Nanobody design against a heavy-metal-associated domain

A lone tryptophan sits on a strand of the target, a heavy-metal-associated domain-containing protein from Erysipelotrichaceae. Around it lie neighboring strands, a helix and a C-terminal tail bearing a phenylalanine.

Target sequence: MKKILQLRGMMCSCCEVRVANCLRNVPGVSDAGADFHTNQAWIMCIPETSEADLKEAVRQAGYELISIKDPVFH

Starting nanobody: DVQLVESGGGLVNPGGSLRLSCAASGRTERLNAMGWFRQAPGKEREFVVAINVVFESDDAVSLEGRFTISRDNAKNTVYLQINSLRPEDTAVYYCASTTGSNYRLIELPSSVDYWGQGTLVTVSS

Modelled complex:
Amino acid sequence: MKKILQLRGMMCSCCEVRVANCLRNVPGVSDAGADFHTNQAWIMCIPETSEADLKEAVRQAGYELISIKDPVFH
Amino acid sequence: DVQLVESGGGLVNPGGSLRLSCAASGRTERLNAMGWFRQAPGKEREFVVAINVVFESDDAVSLEGRFTISRDNAKNTVYLQINSLRPEDTAVYYCASTTGSNYRLIELPSSVDYWGQGTLVTVSS
């Protein structure tokens, strides 16, 4: 499934790589990408993926997870 | 496993306008961006415009003022509005989509994962 993460703190394209890499290391996440212009990320994950693990991964990358939502194309 | 179907091409007079549609179907949850390329006779396929299909706030790639992209999220569809048409706009217009993590790279044909069959736009001279 795909989930959208609203973040705070990404300021450049290098932040996108750091966030995506940290998210890919979360158990249950198979792929990720980020966009600093909107301060959002997407993940491909299994339903059992822990929101707490996502929040901690984003925090350790130096950013903040604000909310999780569904993608606009279904 | 993703299909893109373009529509809306045709013959138009110089200075006219045209709206192209591209509907995505199949495993559309894999897509991160959609956009448009065009290929004029004897030329290379060139990027026109793209938009993300993932985030609520759309940050459409900045367009030269005659080309505007929009999306209808309920229909998994993007539109290309072409205004002030010129004879040099005559081309086959292709819908493109990418599953790539850096969806802004959709500007590169090699980064496109799915292409439509194209729709012909002819501007009379």

Numbering runs sequentially along each chain, with no antibody scheme. All structures and binding effects here are computed, and none has been tested by experiment.

Initially, the binder's CDR1 meets target Lys2 and Trp42, its CDR2 covers Ile4 and pairs with the tail backbone, and its CDR3 reaches Asp35 and His37. Each variant mutates the baseline, the best design so far, beginning with the starting nanobody.

1. What do N32I and M34I in CDR1 do alongside V53T in CDR2?

Result: They are predicted to be harmful. In the baseline, binder Asn32 hydrogen-bonds to target Lys2 and rests on Trp42, while binder Met34 and Val53 lie against target Phe73. Isoleucine cannot make that side-chain bond, and threonine adds polarity beside the ring. Either could matter, but the variant has no reliable placement to inspect.

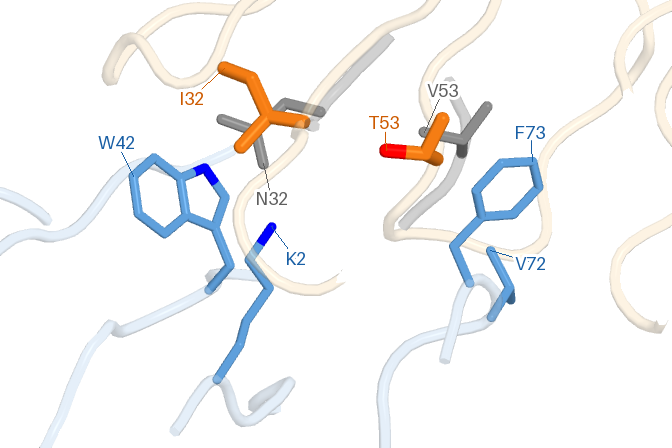
V53T and N32I near target Lys2, Trp42 and Phe73, with old side chains gray, new ones orange and target residues blue. Here and below, any dashes link polar atoms that lie close in one sampled model; the discussion ignores those that don't recur across predictions.

2. How do L31M, F55I and Y103N fare, one in each CDR?

Result: The predicted effect is negative. Binder Leu31 bonds to target Lys2 through its backbone, which methionine shares. Binder Phe55 covers target Ile4, Asp35, Gln40 and Ala41, and binder Tyr103 hydrogen-bonds to target Asp35. The new fit is uncertain, but losing both rings may cost contact surface.

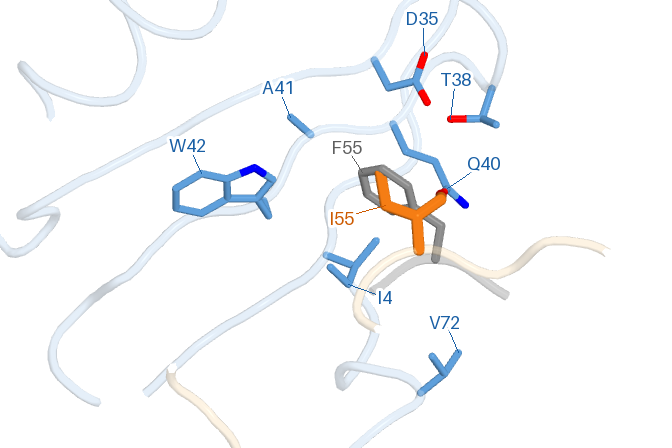
F55I beside target Ile4, Asp35, Gln40 and Ala41.

3. What if CDR2 takes F55L, S57T and D59L?

Result: Binding is predicted to weaken, and no dependable arrangement emerges. Binder Ser57 only grazes target Thr38 and Gln40, and binder Asp59 has no lasting partner. Suspicion therefore falls on Leu55, which is hydrophobic but lacks phenylalanine's flat face.

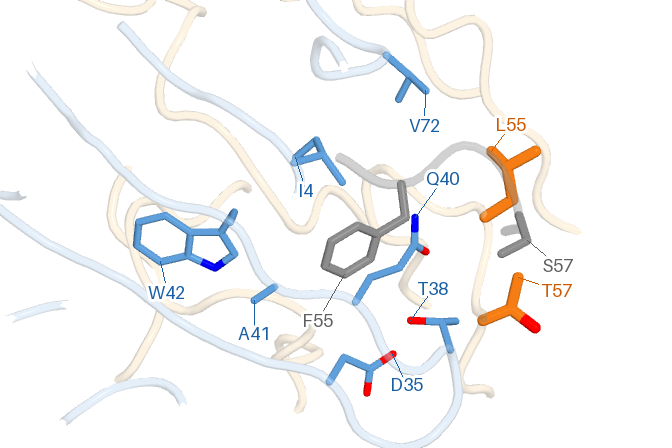
F55L and S57T near target Ile4, Thr38 and Gln40, overlaid on the baseline pose.

4. What follows from N32S with S101G and Y103K in CDR3?

Result: The set is predicted to be deleterious, with the binder's position unresolved. Serine may be too short to reach target Lys2, and glycine may loosen a loop that only brushes the target around Trp42. Lysine could complement target Asp35, but gives up tyrosine's ring.

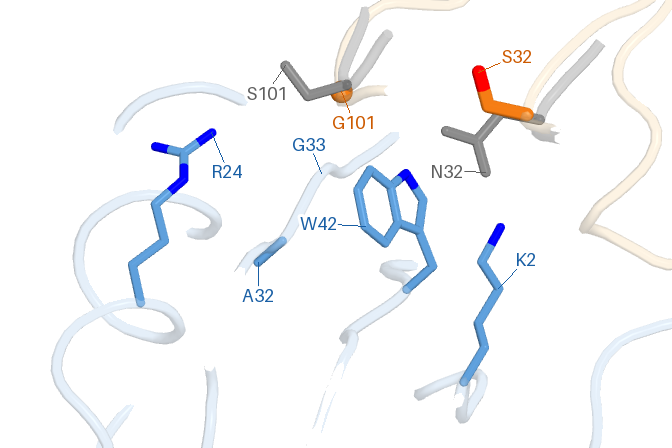
S101G and N32S near target Lys2, Arg24 and Trp42.

5. How does the binder respond to V53N, S57Y and Y103I?

Result: The mutations are predicted to weaken binding. Binder Val53 pairs with target Phe73 through the backbone and also lies against it, a setting that may disfavor polar asparagine. Tyr57 adds bulk, and Ile103 lacks a hydroxyl for target Asp35. Without a trustworthy model, these causes remain speculative.

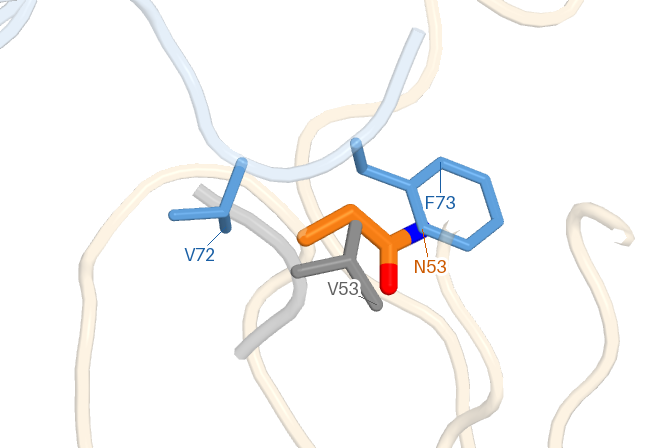
V53N beside target Val72 and Phe73.

6. What happens with E29D, V53T and F55K?

Result: This variant is predicted to be harmful and finds no convincing position. Binder Glu29, in CDR1, reaches target Lys2 through its backbone, so shortening it may matter little. The likelier cost is putting polar and charged groups where the baseline meets target Phe73 and Ile4.

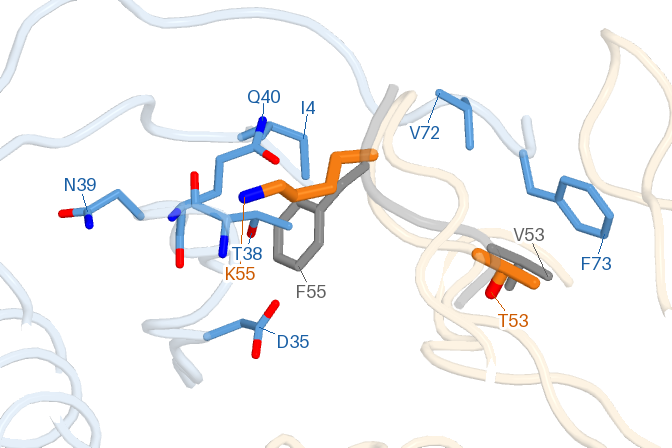
F55K and V53T near target Ile4, Gln40 and Phe73, overlaid on the baseline pose.

7. What is the effect of D59G, G100Y and R104S?

Result: The predicted effect is negative. Binder Arg104, in CDR3, forms a salt bridge with target Asp35 and hydrogen-bonds to His37; serine has neither its charge nor its reach. Tyr100 might also crowd the loop where glycine skims target Trp42, though the new geometry is unclear.

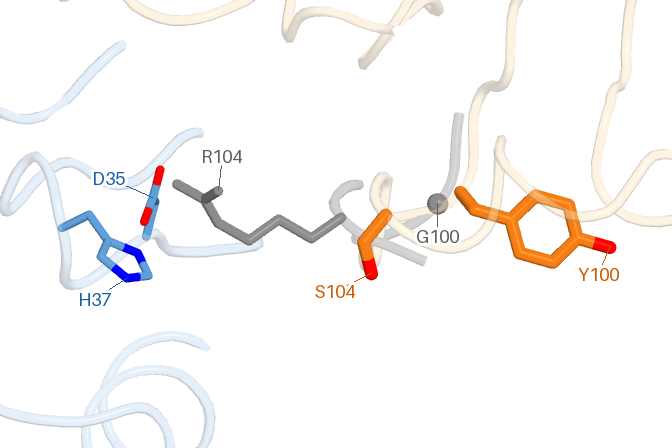
R104S and G100Y with target Asp35 and His37.

8. How do N32M, V53L and Y103K compare with the baseline?

Result: They are predicted to be deleterious, leaving the binder poorly located. Methionine removes the amide that bonds to target Lys2, leucine changes the shape facing target Phe73, and lysine displaces the ring on target Asp35. Their separate costs are unknown.

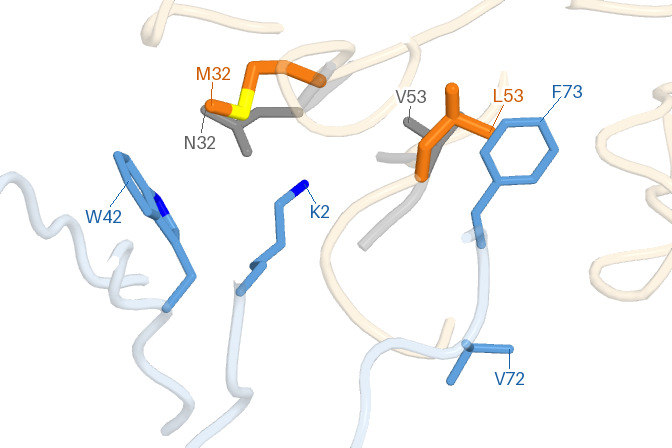
N32M and V53L near target Lys2, Trp42 and Phe73.

9. What comes of N32D, F55L and G100A?

Result: Weaker binding is predicted, without a credible pose. Aspartate could pair with target Lys2, but would also bring charge against Trp42. The binder again loses its ring over target Ile4, and alanine restricts the CDR3 backbone.

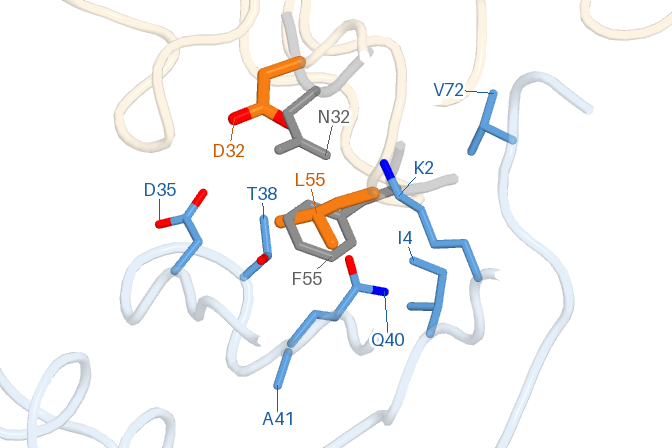
F55L and N32D near target Lys2, Ile4 and Gln40.

10. What does V54I do by itself in CDR2?

Result: It is predicted to be helpful and becomes the baseline. Binder Val54 touches target Ile4, whereas Ile54 leans on Lys2 and Trp42. The backbone hydrogen bond to target Val72 survives. The extra carbon probably fills space better while keeping a branched shape suited to strand pairing.

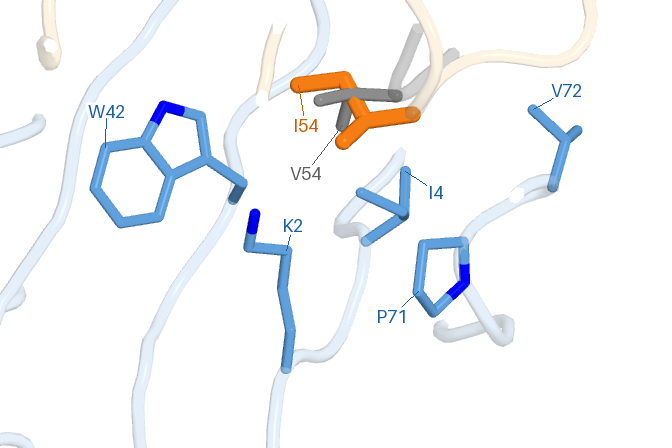
V54I among target Lys2, Ile4, Trp42 and Val72.

11. How do T28R, S101W and R104N perform?

Result: They are predicted to be very harmful, and the complex becomes uncertain. Binder Thr28 in CDR1 only skims target His74, but binder Ser101 now sits against target Trp42, where a large ring may not fit. Asn104 also forfeits the salt bridge to target Asp35.

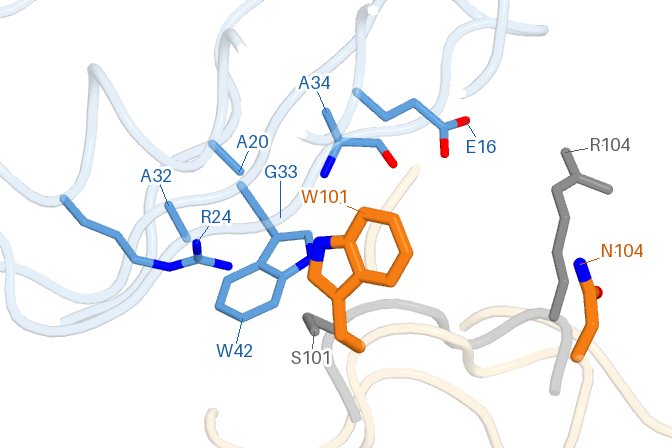
S101W and R104N, with target Arg24, Ala34 and Trp42.

12. What about R30T, D59Y and S101Y?

Result: Binding is predicted to weaken greatly, with no settled placement. Binder Arg30 in CDR1 scarcely meets target Lys2, and replacing binder Asp59 should relieve repulsion from target Asp35. That makes crowding by Tyr101 near target Trp42 a plausible, unproven cause.

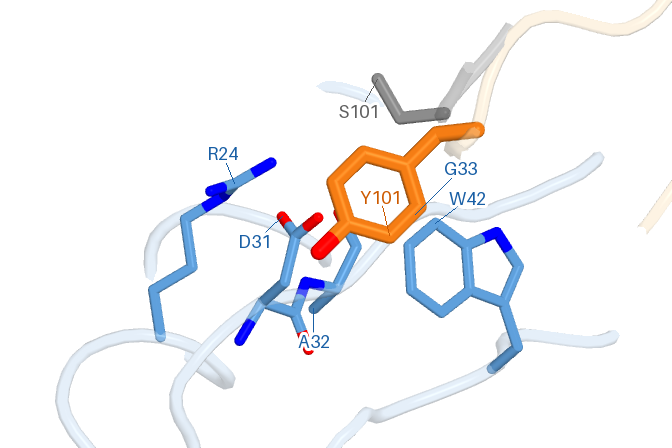
S101Y near target Arg24 and Trp42, overlaid on the baseline pose.

13. What does Y103K do alone?

Result: It is predicted to be deleterious. Binder Tyr103 only brushes target Asp35 in this baseline, yet the lysine variant cannot be placed reliably. The contacts do not explain this; perhaps the ring supports CDR3 in a way an opposite charge cannot.

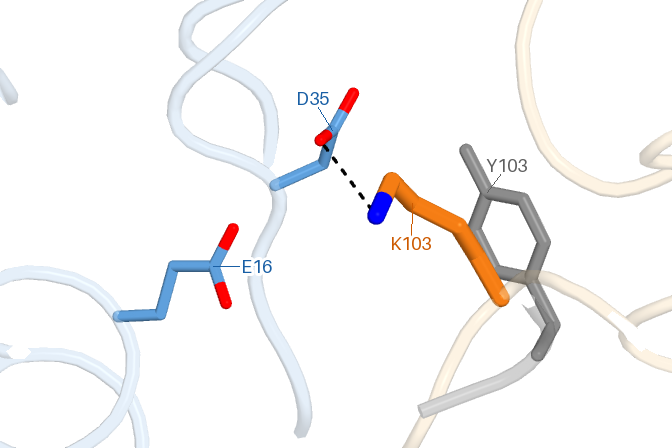
Y103K with target Glu16 and Asp35.

14. How does F55Y affect CDR2?

Result: It is predicted to be neutral, so the baseline stays. Binder Tyr55 keeps target Ile4 and Gln40 but loses Asp35 and Ala41. Elsewhere in the binder, Thr28 gains a hydrogen bond to target His74, Ile54 trades target Lys2 for Ile4, and Ser101 leaves target Trp42. These shifts may cancel out.

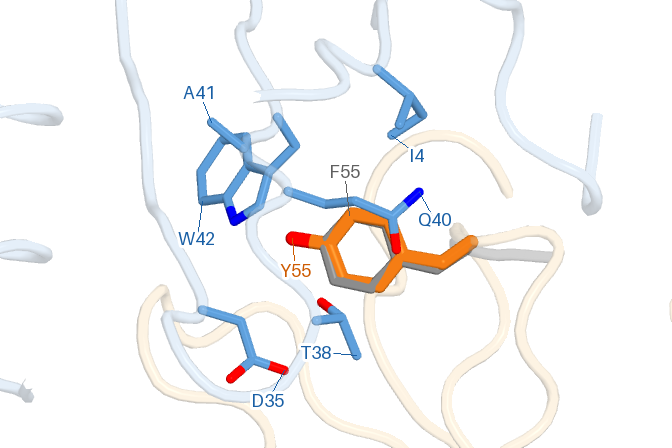
F55Y beside target Ile4, Asp35, Gln40 and Ala41.

15. What happens when CDR3 takes S101P, N102Y and Y103W?

Result: They are predicted to strengthen binding greatly, and all are carried forward. Binder Pro101 makes a backbone hydrogen bond to target Trp42, where serine simply rested. Tyr102 reaches the target helix at Glu16, whereas asparagine had no steady partner, and Trp103 lies more fully against target Asp35. Binder Thr28 also bonds to the target His74 backbone. Proline may stiffen the loop while the rings add surface, but the credit is shared.

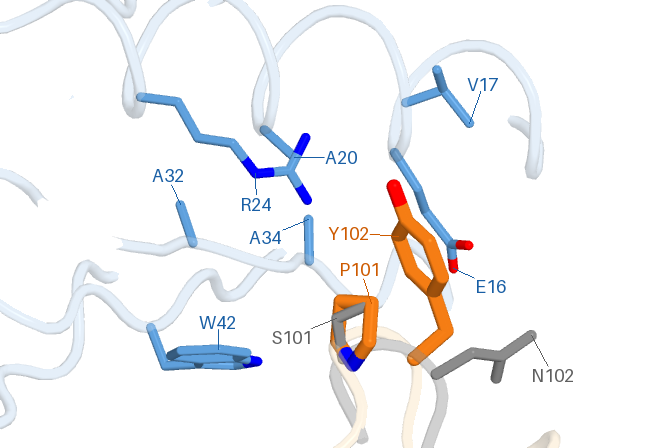
S101P and N102Y near target Glu16, Val17 and Trp42.

16. What do E56D in CDR2 and L105D and E107V in CDR3 contribute?

Result: The trio is predicted to be beneficial and joins the baseline. Binder Asp56 keeps glutamate's salt bridge to target Lys69, while positions 105 and 107 make no lasting target contact before or after. Binder Pro101 gains a backbone pairing with target Ala34, and binder Arg104 settles against target Asp35, suggesting an indirect adjustment of CDR3.

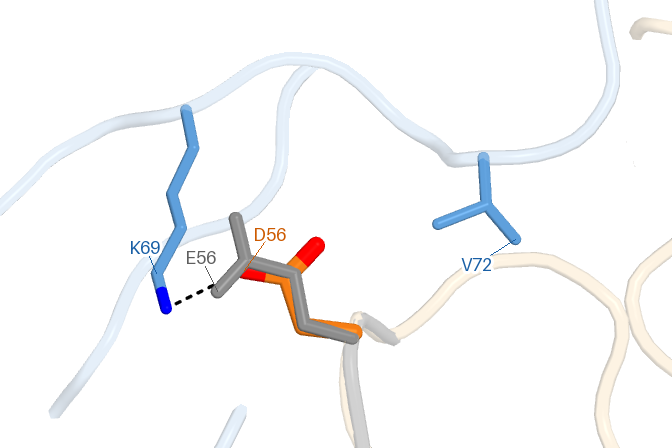
E56D beside target Lys69 and Val72.

17. What does reversing a charge with D56R do?

Result: It is predicted to be harmless but no better, and is not kept. The salt bridge gives way to like charges near target Lys69, and binder Ile54 loses touch with target Pro71. Arginine's long chain lies along target Lys69 and Val72, which may compensate.

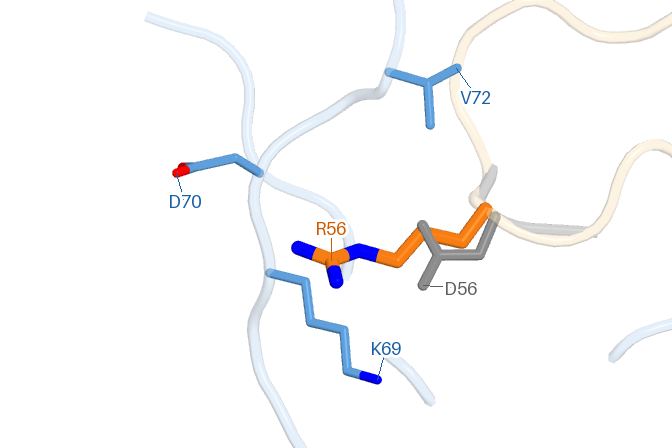
D56R beside target Lys69, Asp70 and Val72.

18. What is the effect of removing a hydroxyl with Y102F?

Result: The predicted effect is negligible, and tyrosine stays. Both binder rings rest on target Glu16 and Val17, with phenylalanine also touching Ala20. The hydroxyl appears dispensable here.

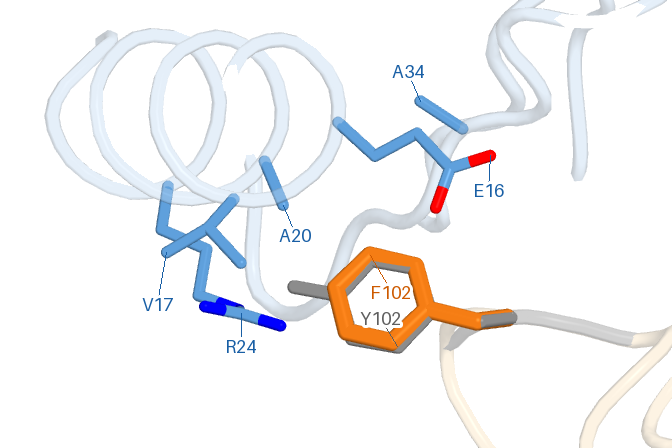
Y102F against target Glu16, Val17 and Ala20.

The best design is variant 16, carrying V54I, E56D, S101P, N102Y, Y103W, L105D and E107V. It is predicted to bind far more strongly than the start, with a confidently modeled interface.

Final nanobody: DVQLVESGGGLVNPGGSLRLSCAASGRTERLNAMGWFRQAPGKEREFVVAINVIFDSDDAVSLEGRFTISRDNAKNTVYLQINSLRPEDTAVYYCASTTGPYWRDIVLPSSVDYWGQGTLVTVSS

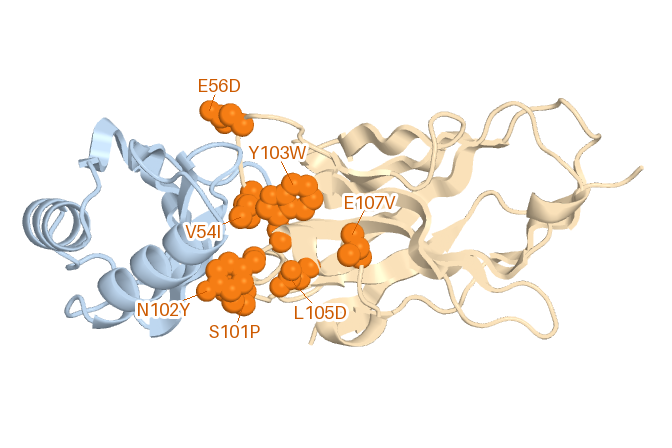
The final complex, with the target pale blue, the binder pale orange and mutated side chains as orange spheres.

At the target's tail, the predictions favor backbone pairing through binder Val53 and Ile54, with binder Met34 and framework Asn73 and Asn76 gathered around target Phe73. Isoleucine is preferred to valine at binder position 54, and either phenylalanine or tyrosine at 55 suits target Ile4. Binder position 56 accepts an acid or arginine. CDR1 holds target Lys2 through backbone bonds and binder Asn32.

In CDR3, they favor proline at 101 beside target Trp42, an aromatic ring at 102 against the helix, and tryptophan at 103 with arginine at 104 on target Asp35.

They argue against lysine at binder position 103. They also disfavor bulky rings at 101, nonaromatic residues at 55, and replacing binder Asn32, Val53 or Arg104, although these warnings rest on combined mutations.